Client: Which surface of my target, the cyclin-dependent kinases regulatory subunit, does this nanobody cover?

Target: MPSAPHYSSKYYDDKYEYRHVILPSEISSLIPRDVLLTEDECRKLGIRQSDGWEHYANHKPEPHILLFRRPHSGIPNDVDYL

Starting nanobody: DVQLVESGGGLVQPGGSLRLSCAASGFTSSLSIMGWFRQAPGKEREFIGAIILILDRAYYAVSEKGRFTISRDNSKNTLYLQMNSLRPEDTAVYYCAARGPLYSDLAEPESFGYWGQGTLVTVSS

Co-folded model of the target and the binder:
Amino acid sequence: MPSAPHYSSKYYDDKYEYRHVILPSEISSLIPRDVLLTEDECRKLGIRQSDGWEHYANHKPEPHILLFRRPHSGIPNDVDYL
Amino acid sequence: DVQLVESGGGLVQPGGSLRLSCAASGFTSSLSIMGWFRQAPGKEREFIGAIILILDRAYYAVSEKGRFTISRDNSKNTLYLQMNSLRPEDTAVYYCAARGPLYSDLAEPESFGYWGQGTLVTVSS
Repeated sequence: MPSAPHYSSKYYDDKYEYRHVILPSEISSLIPRDVLLTEDECRKLGIRQSDGWEHYANHKPEPHILLFRRPHSGIPNDVDYL
Repeated sequence: DVQLVESGGGLVQPGGSLRLSCAASGFTSSLSIMGWFRQAPGKEREFIGAIILILDRAYYAVSEKGRFTISRDNSKNTLYLQMNSLRPEDTAVYYCAARGPLYSDLAEPESFGYWGQGTLVTVSS
């Protein structure tokens, strides 16, 4: 059953690490396109990420693509850069 | 397909409280939003508030001043409207409404595809 979210690789700037999550249409069609989700709401939807990821925007052309960021750790970690 | 049945309307004195219920039945898993509207005689239908079902998050018309609260019972597919500090101008038929997958504005009546028959609330001294 291909109903799970799809997770991008991480990308970075000076302050944040970023990723995006592509929701299945069954889920995204039930969420208003201008709504930003809390961390708990993301977990209710089946988005599984470590702590601290902030849903800060939707991708405007494709709002089922949710954009996430969290502060850069400052400590090198191979998991965080994958 | 989806049926909505309101209950709890009636006559109440100014300053009183009333809780309306809306029972949803049928194929409710495809619903995205349930909400409340009202229509006073001779007036346009007015949005009160709604809840985004998958998030369990309520939102309200800008004009609402915190007297009304929307909640639901997840186990019974029942939506509630708690109305406090009622005034004669709250006299109206109150409608429960629901919509399927989202493609448009959150507050527009035309975006809601399912409607109950309404329940009358009369606030009079």

Consultant: It covers parts of two helices and the loop between them, where the target presents hydrophobic Leu30, Pro32 and Leu45 alongside polar Ser29 and Glu41. Numbering is sequential along each chain, not by an antibody scheme. Every structure and binding effect here is computed, not measured.

Client: Binder Ile52 rests on target Pro32, while binder Arg57 salt-bridges target Glu41 and hydrogen-bonds to the Leu36 backbone. What does Ile52Trp+Arg57Trp do to binding?

Consultant: Predicted binding becomes far weaker, and no reliable pose emerges. Two bulky rings may crowd the interface, and tryptophan cannot replace the salt bridge.

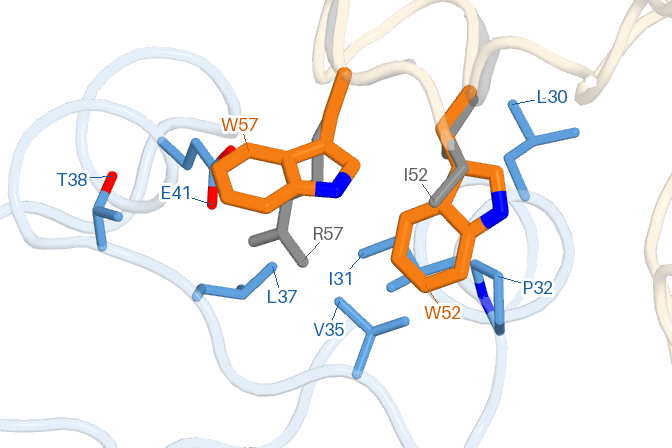
Ile52Trp+Arg57Trp overlaid on the earlier pose, with old side chains gray, new ones orange and target residues, including Pro32 and Glu41, blue. Throughout, dashed lines are the polar contacts of just the one model drawn; the text follows the consensus of the predictions, so the two can differ.

Client: Binder Ser32 and Ile54 touch target Leu30, and Ile54 also meets target Leu45. Is Ser32Asp+Ile54Tyr tighter, looser or the same?

Consultant: Looser, by prediction. In a shifted pose, Tyr54 keeps both leucines and adds target Lys44, but Asp32 only grazes the target. A charge beside this hydrophobic patch may be costly.

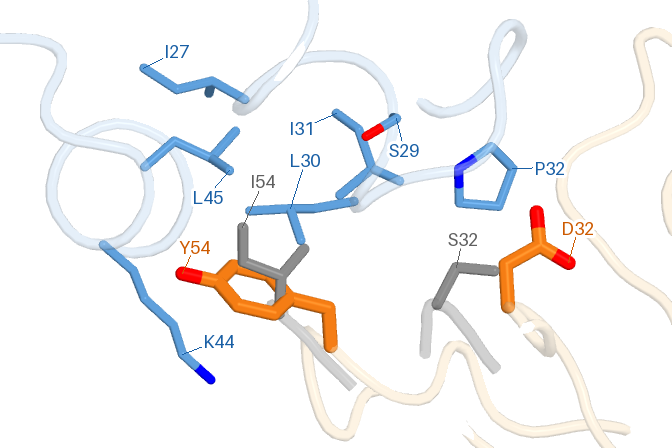
Ser32Asp+Ile54Tyr near target Leu30, Lys44 and Leu45.

Client: Binder Leu102 shares a backbone hydrogen bond with target Ser29. Is Ser32Trp+Leu102Glu, which also alters the target Leu30 contact, worth synthesizing?

Consultant: No, it is expected to bind worse. The binder shifts, Trp32 only brushes target Leu30, Glu102 finds no lasting partner, and binder Ile54 leaves both target leucines. Those losses probably contribute.

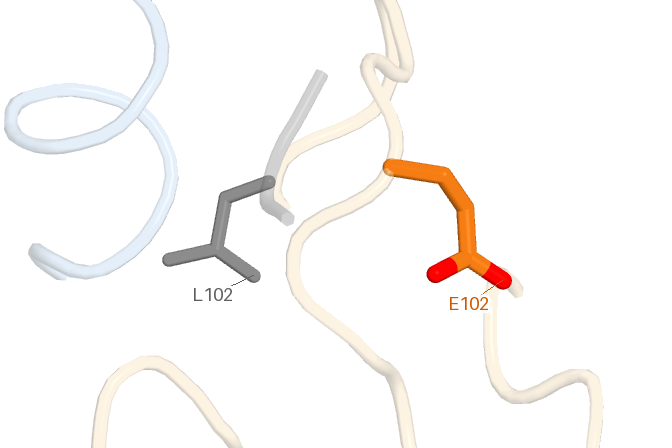
Leu102Glu, with the old binder overlaid on the new pose and no target residue near enough to draw.

Client: Binder Ser32 and Pro101 sit against target Leu30 and Ser29, respectively. Assuming Ser32Met+Pro101Leu, is binding predicted to drop?

Consultant: Yes, sharply, with no dependable pose. Proline's rigidity may shape the binder's CDR3 loop, though either change could be responsible.

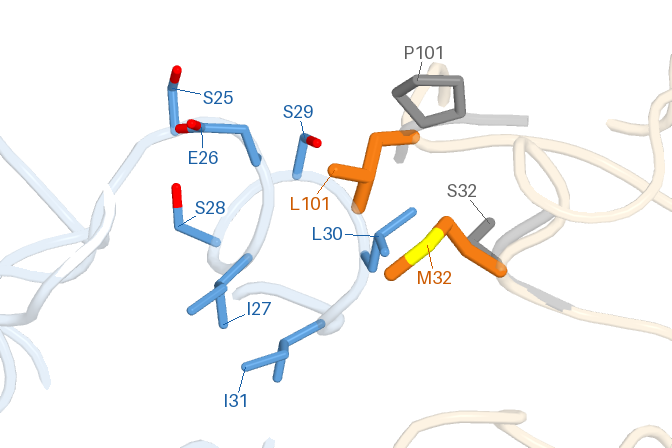
Ser32Met+Pro101Leu overlaid on the earlier pose, near target Ser29 and Leu30.

Client: Binder Leu31 skims target Leu30, which binder Ser32 contacts more fully. Which way would Leu31Val+Ser32Val move binding?

Consultant: Predicted binding stays about level, so the baseline stands. Val32 keeps its contact and Val31 has no steady one. The shifted binder gains target Ile31 and Val35, perhaps offsetting its Ile54 leaving target Leu30.

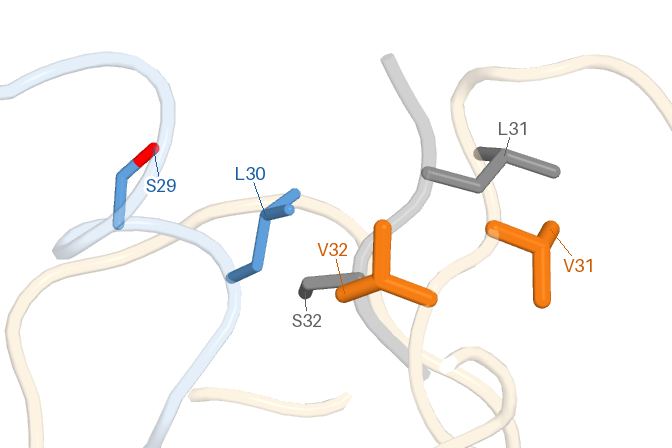
Leu31Val+Ser32Val beside target Ser29 and Leu30.

Client: Binder Ile52 and Ile54 together cover target Pro32, Leu30 and Leu45. What follows from Ile52Lys+Ile54Trp?

Consultant: Much weaker predicted binding, without a trustworthy pose. This nonpolar surface may accept a buried charge or a large ring poorly.

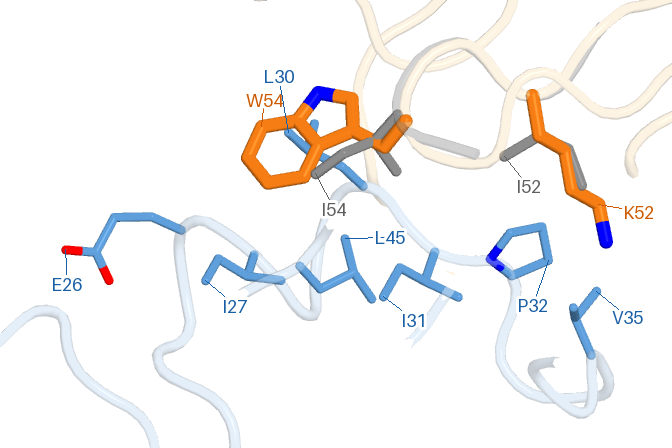
Ile52Lys+Ile54Trp overlaid on the earlier pose, near target Leu30, Pro32 and Leu45.

Client: What is the verdict on Ser32Phe+Pro101Leu, replacing residues that touch target Leu30 and Ser29?

Consultant: Far looser in the prediction, with no settled pose. Both mutants containing Pro101Leu fare badly, which casts suspicion on it without isolating it.

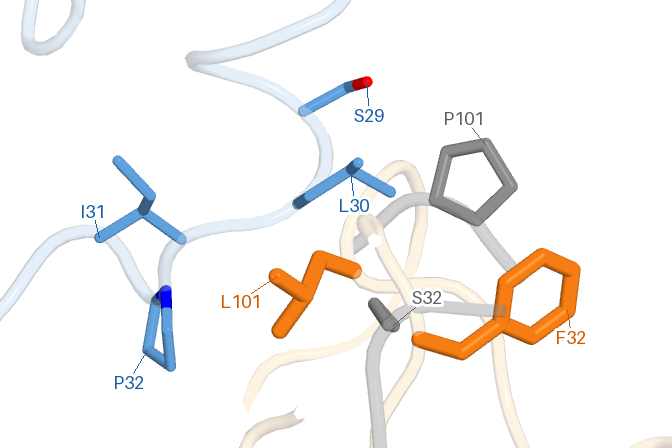
Ser32Phe+Pro101Leu overlaid on the earlier pose, near target Ser29 and Leu30.

Client: Binder Leu31 grazes target Leu30, and binder Ile52 lies on target Pro32. Is Leu31Asn+Ile52Phe worth making?

Consultant: No, it is predicted to bind far worse and cannot be placed reliably. Every replacement of Ile52 has accompanied a large loss, suggesting a snug fit for isoleucine.

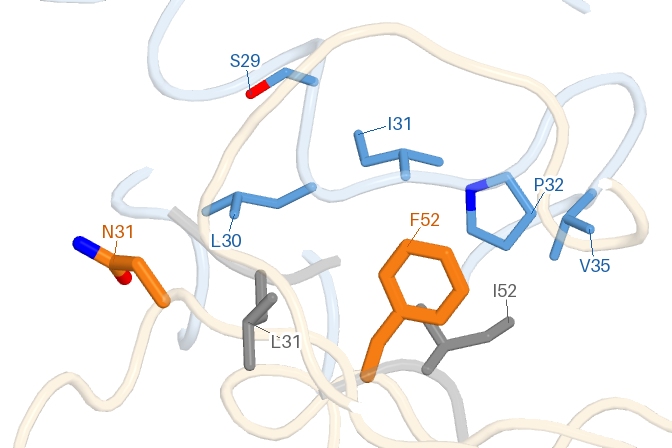
Leu31Asn+Ile52Phe near target Leu30, Pro32 and Val35.

Client: Suppose Ser32Tyr+Leu102Gly replaces the residues touching target Leu30 and bonding to its Ser29 backbone. Does predicted binding drop?

Consultant: No, it is predicted to rise, and this mutant becomes the baseline. Gly102 still hydrogen-bonds to target Ser29. Tyr32 only skims target Leu30, but the pose shifts and binder Leu31 and Ile33 settle against it. Glycine may let CDR3 bend more comfortably.

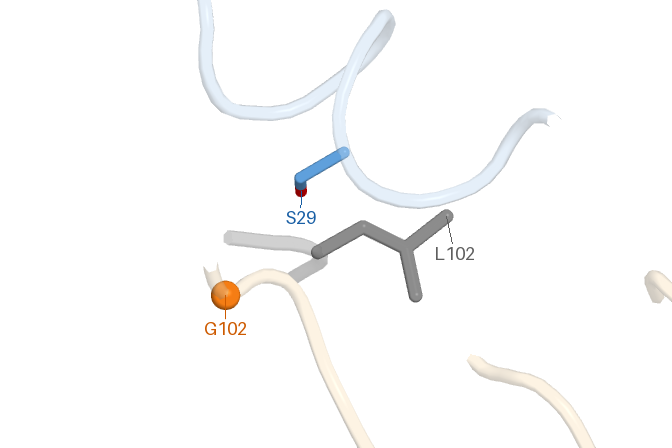
Leu102Gly beside target Ser29, with the old binder overlaid on the new pose.

Client: Binder Arg99 brushes target Ser29, and binder Leu106 rests on target Ile31 and Pro32. Where would Arg99Ser+Leu106Trp take binding?

Consultant: Steeply downward in the prediction, leaving no credible pose. Tryptophan may be too large there, or Arg99 may support the binder's loop.

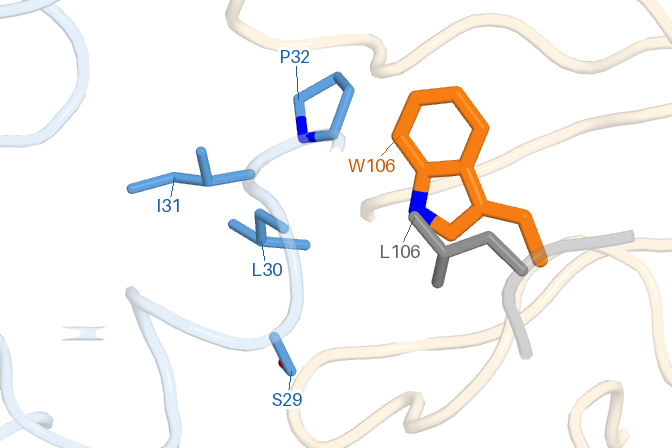
Leu106Trp near target Ile31 and Pro32.

Client: Binder Arg57 engages target Glu41 and the Leu36 backbone, while binder Asp105 has no steady partner. What consequence does Arg57Ser+Asp105Pro have?

Consultant: Predicted binding becomes stronger, and both changes join the baseline. Ser57 hydrogen-bonds to target Glu41, Pro105 meets target Arg33, and the pose shifts, bringing binder Ile33 onto target Pro32 and binder Ile52 onto target Val35. Better seating may outweigh the lost salt bridge.

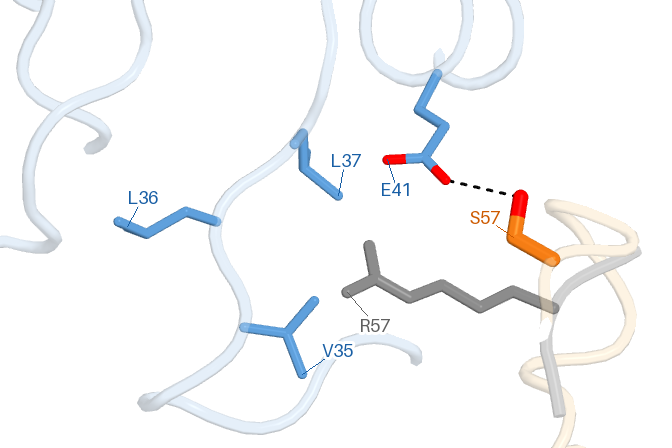
Arg57Ser near target Leu36 and Glu41.

Client: Binder Tyr103 hydrogen-bonds to target Ser28 and Arg33 and touches its Ser29 and Pro63. Binder Pro105 leans on that same arginine. Is Tyr103Arg+Pro105Ser tighter, looser or unchanged?

Consultant: Far looser, as modelled. Yet Arg103 makes backbone hydrogen bonds to the target, and Ser105 bonds to target Asp34. Although binder Ile54 loses target Leu45, the contacts do not readily explain so large a fall.

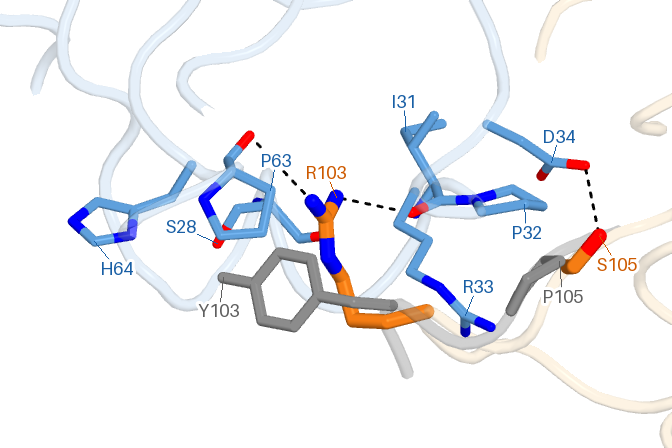
Tyr103Arg+Pro105Ser among target Ser28, Arg33, Asp34 and Pro63.

Client: Binder Ile54 touches target Leu30 and Leu45, and binder Pro105 touches target Arg33. Does Ile54Val+Pro105Glu merit synthesis?

Consultant: Probably not; predicted binding looks unchanged, and the baseline stays. Val54 keeps both leucines, while Glu105 contacts target Arg33 and the like-charged Asp34. Proline therefore seems dispensable at binder position 105.

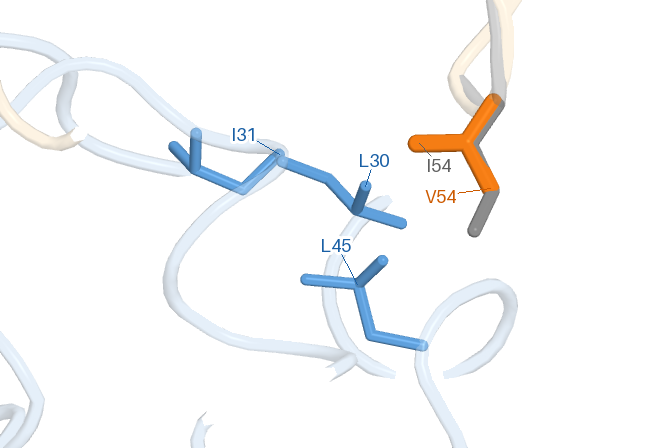
Ile54Val beside target Leu30 and Leu45.

Client: Binder Ser57 bonds to target Glu41, and binder Gly102 to the backbone of target Ser29. Would Ser57Met+Gly102Met lower binding?

Consultant: Yes, a large drop is predicted, with no convincing pose. Methionine cannot mimic serine's hydroxyl, and both sites may prefer small residues.

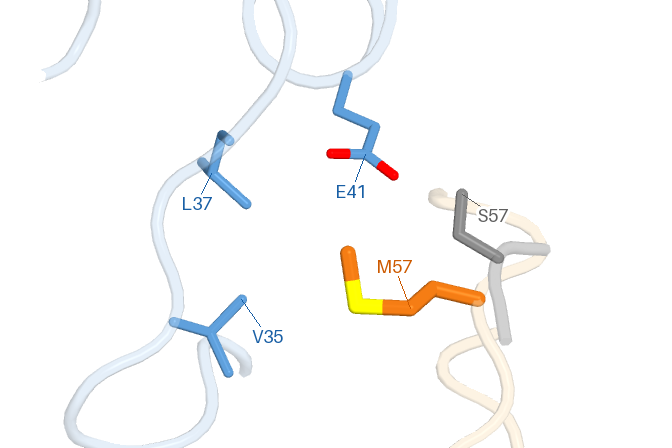
Ser57Met near target Val35, Leu37 and Glu41.

Client: Binder Tyr103 spans target Ser28, Ser29, Arg33 and Pro63, while binder Leu106 covers target Pro32 and Val35 and bonds to its Asp34. Which way does Tyr103Arg+Leu106Lys move binding?

Consultant: Far downward, by computation, and the pose is uncertain. Added positive charge may suit neither the neighborhood of target Arg33 nor the hydrophobic patch beside it.

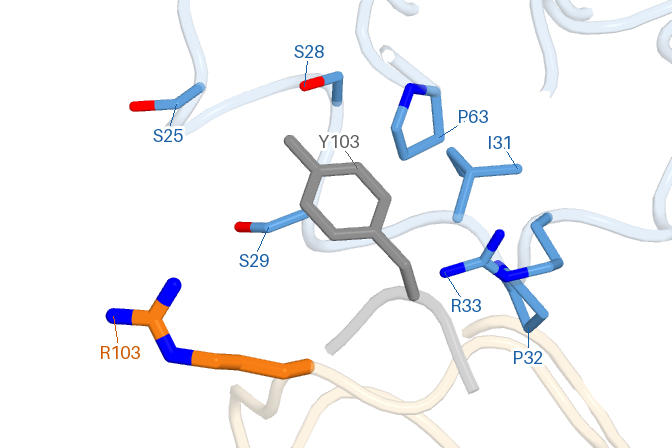
Tyr103Arg overlaid on the earlier pose, near target Ser28, Arg33 and Pro63.

Client: Binder Leu55 contacts target Ile31, Glu41, Lys44 and Leu45, and binder Ser57 bonds to that glutamate. What effect does Leu55Trp+Ser57Asn have?

Consultant: Predicted binding becomes much weaker. Trp55 reaches target Leu37 and Asn57 keeps the hydrogen bond, but binder Tyr32 and Ile54 lose target Leu30, and binder Ile52 loses target Pro32. The extra bulk may lever these neighbors away.

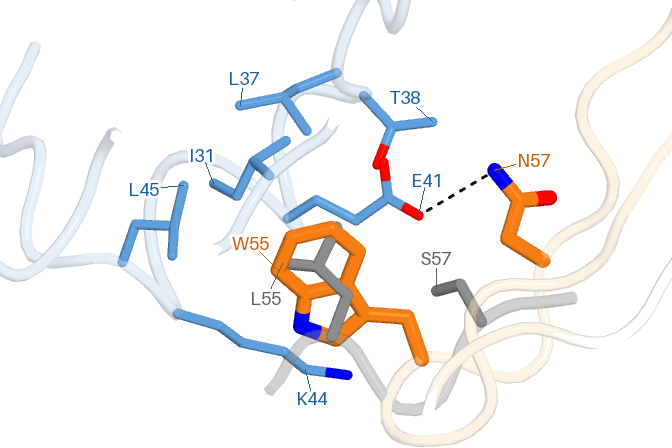
Leu55Trp+Ser57Asn near target Ile31, Leu37, Glu41 and Leu45.

Client: Binder Tyr32 now lies on target Leu30, and binder Ser104 grazes target Pro32 and Arg33. Your verdict on Tyr32Ser+Ser104Asp?

Consultant: Tighter, by prediction, making it the baseline. Ser32 keeps target Leu30, which binder Pro101 now also meets, while binder Pro105 leaves target Arg33. Asp104 makes only glancing contact, so the gain is hard to explain, though attraction to that arginine is plausible.

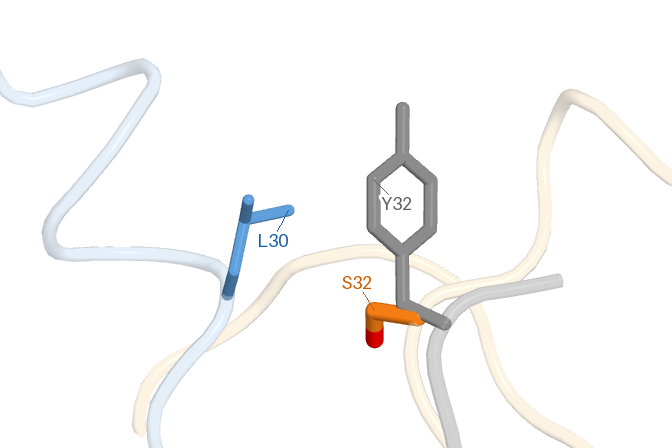
Tyr32Ser beside target Leu30.

Client: Binder Ser32 and Ile33 rest on target Leu30 and Pro32, respectively. Is Ser32Gly+Ile33Val worth synthesizing?

Consultant: No, it is expected to bind worse. Both smaller residues scarcely reach their partners, probably loosening the packing.

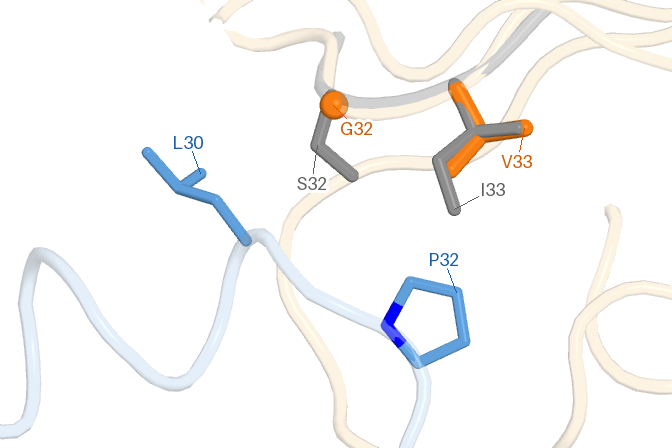
Ser32Gly+Ile33Val beside target Leu30 and Pro32.

Client: Which design comes out best overall?

Consultant: The one carrying Arg57Ser+Leu102Gly+Ser104Asp+Asp105Pro, with position 32 back at serine. It is predicted to bind far better than the start, through a confidently modelled interface.

Its sequence: DVQLVESGGGLVQPGGSLRLSCAASGFTSSLSIMGWFRQAPGKEREFIGAIILILDSAYYAVSEKGRFTISRDNSKNTLYLQMNSLRPEDTAVYYCAARGPGYDPLAEPESFGYWGQGTLVTVSS

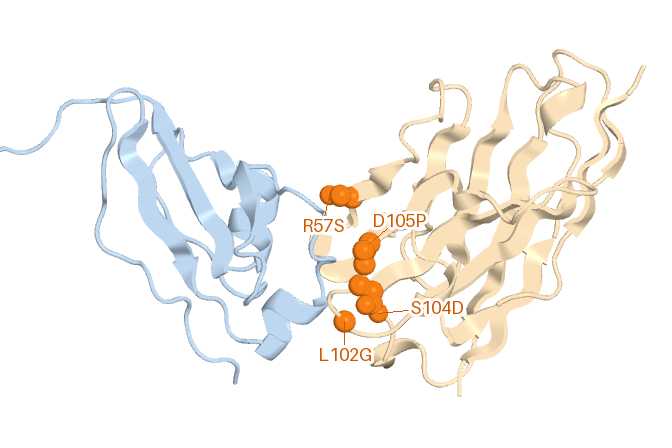
The final complex, with the target pale blue, the binder pale orange and side chains differing from the start as orange spheres.

Client: So what does this target want from a binder?

Consultant: The predictions favor medium-sized aliphatic side chains at binder positions 33, 52, 54, 55 and 106, covering target Leu30, Ile31, Pro32, Val35 and Leu45. Hydroxyls on binder Ser57 and Tyr59 serve target Glu41. In CDR3, they favor Pro101 and Gly102 against target Ser29, and an aromatic Tyr103 reaching target Ser28, Arg33 and Pro63. Binder positions 32 and 105 look more tolerant.

Because the changes come in pairs, each preference is an inference. Still, the predictions argue against large rings at binder positions 52, 54, 55, 57 and 106, positive charge at 52, 103 and 106, replacing Pro101, and trimming side chains until they no longer reach the target.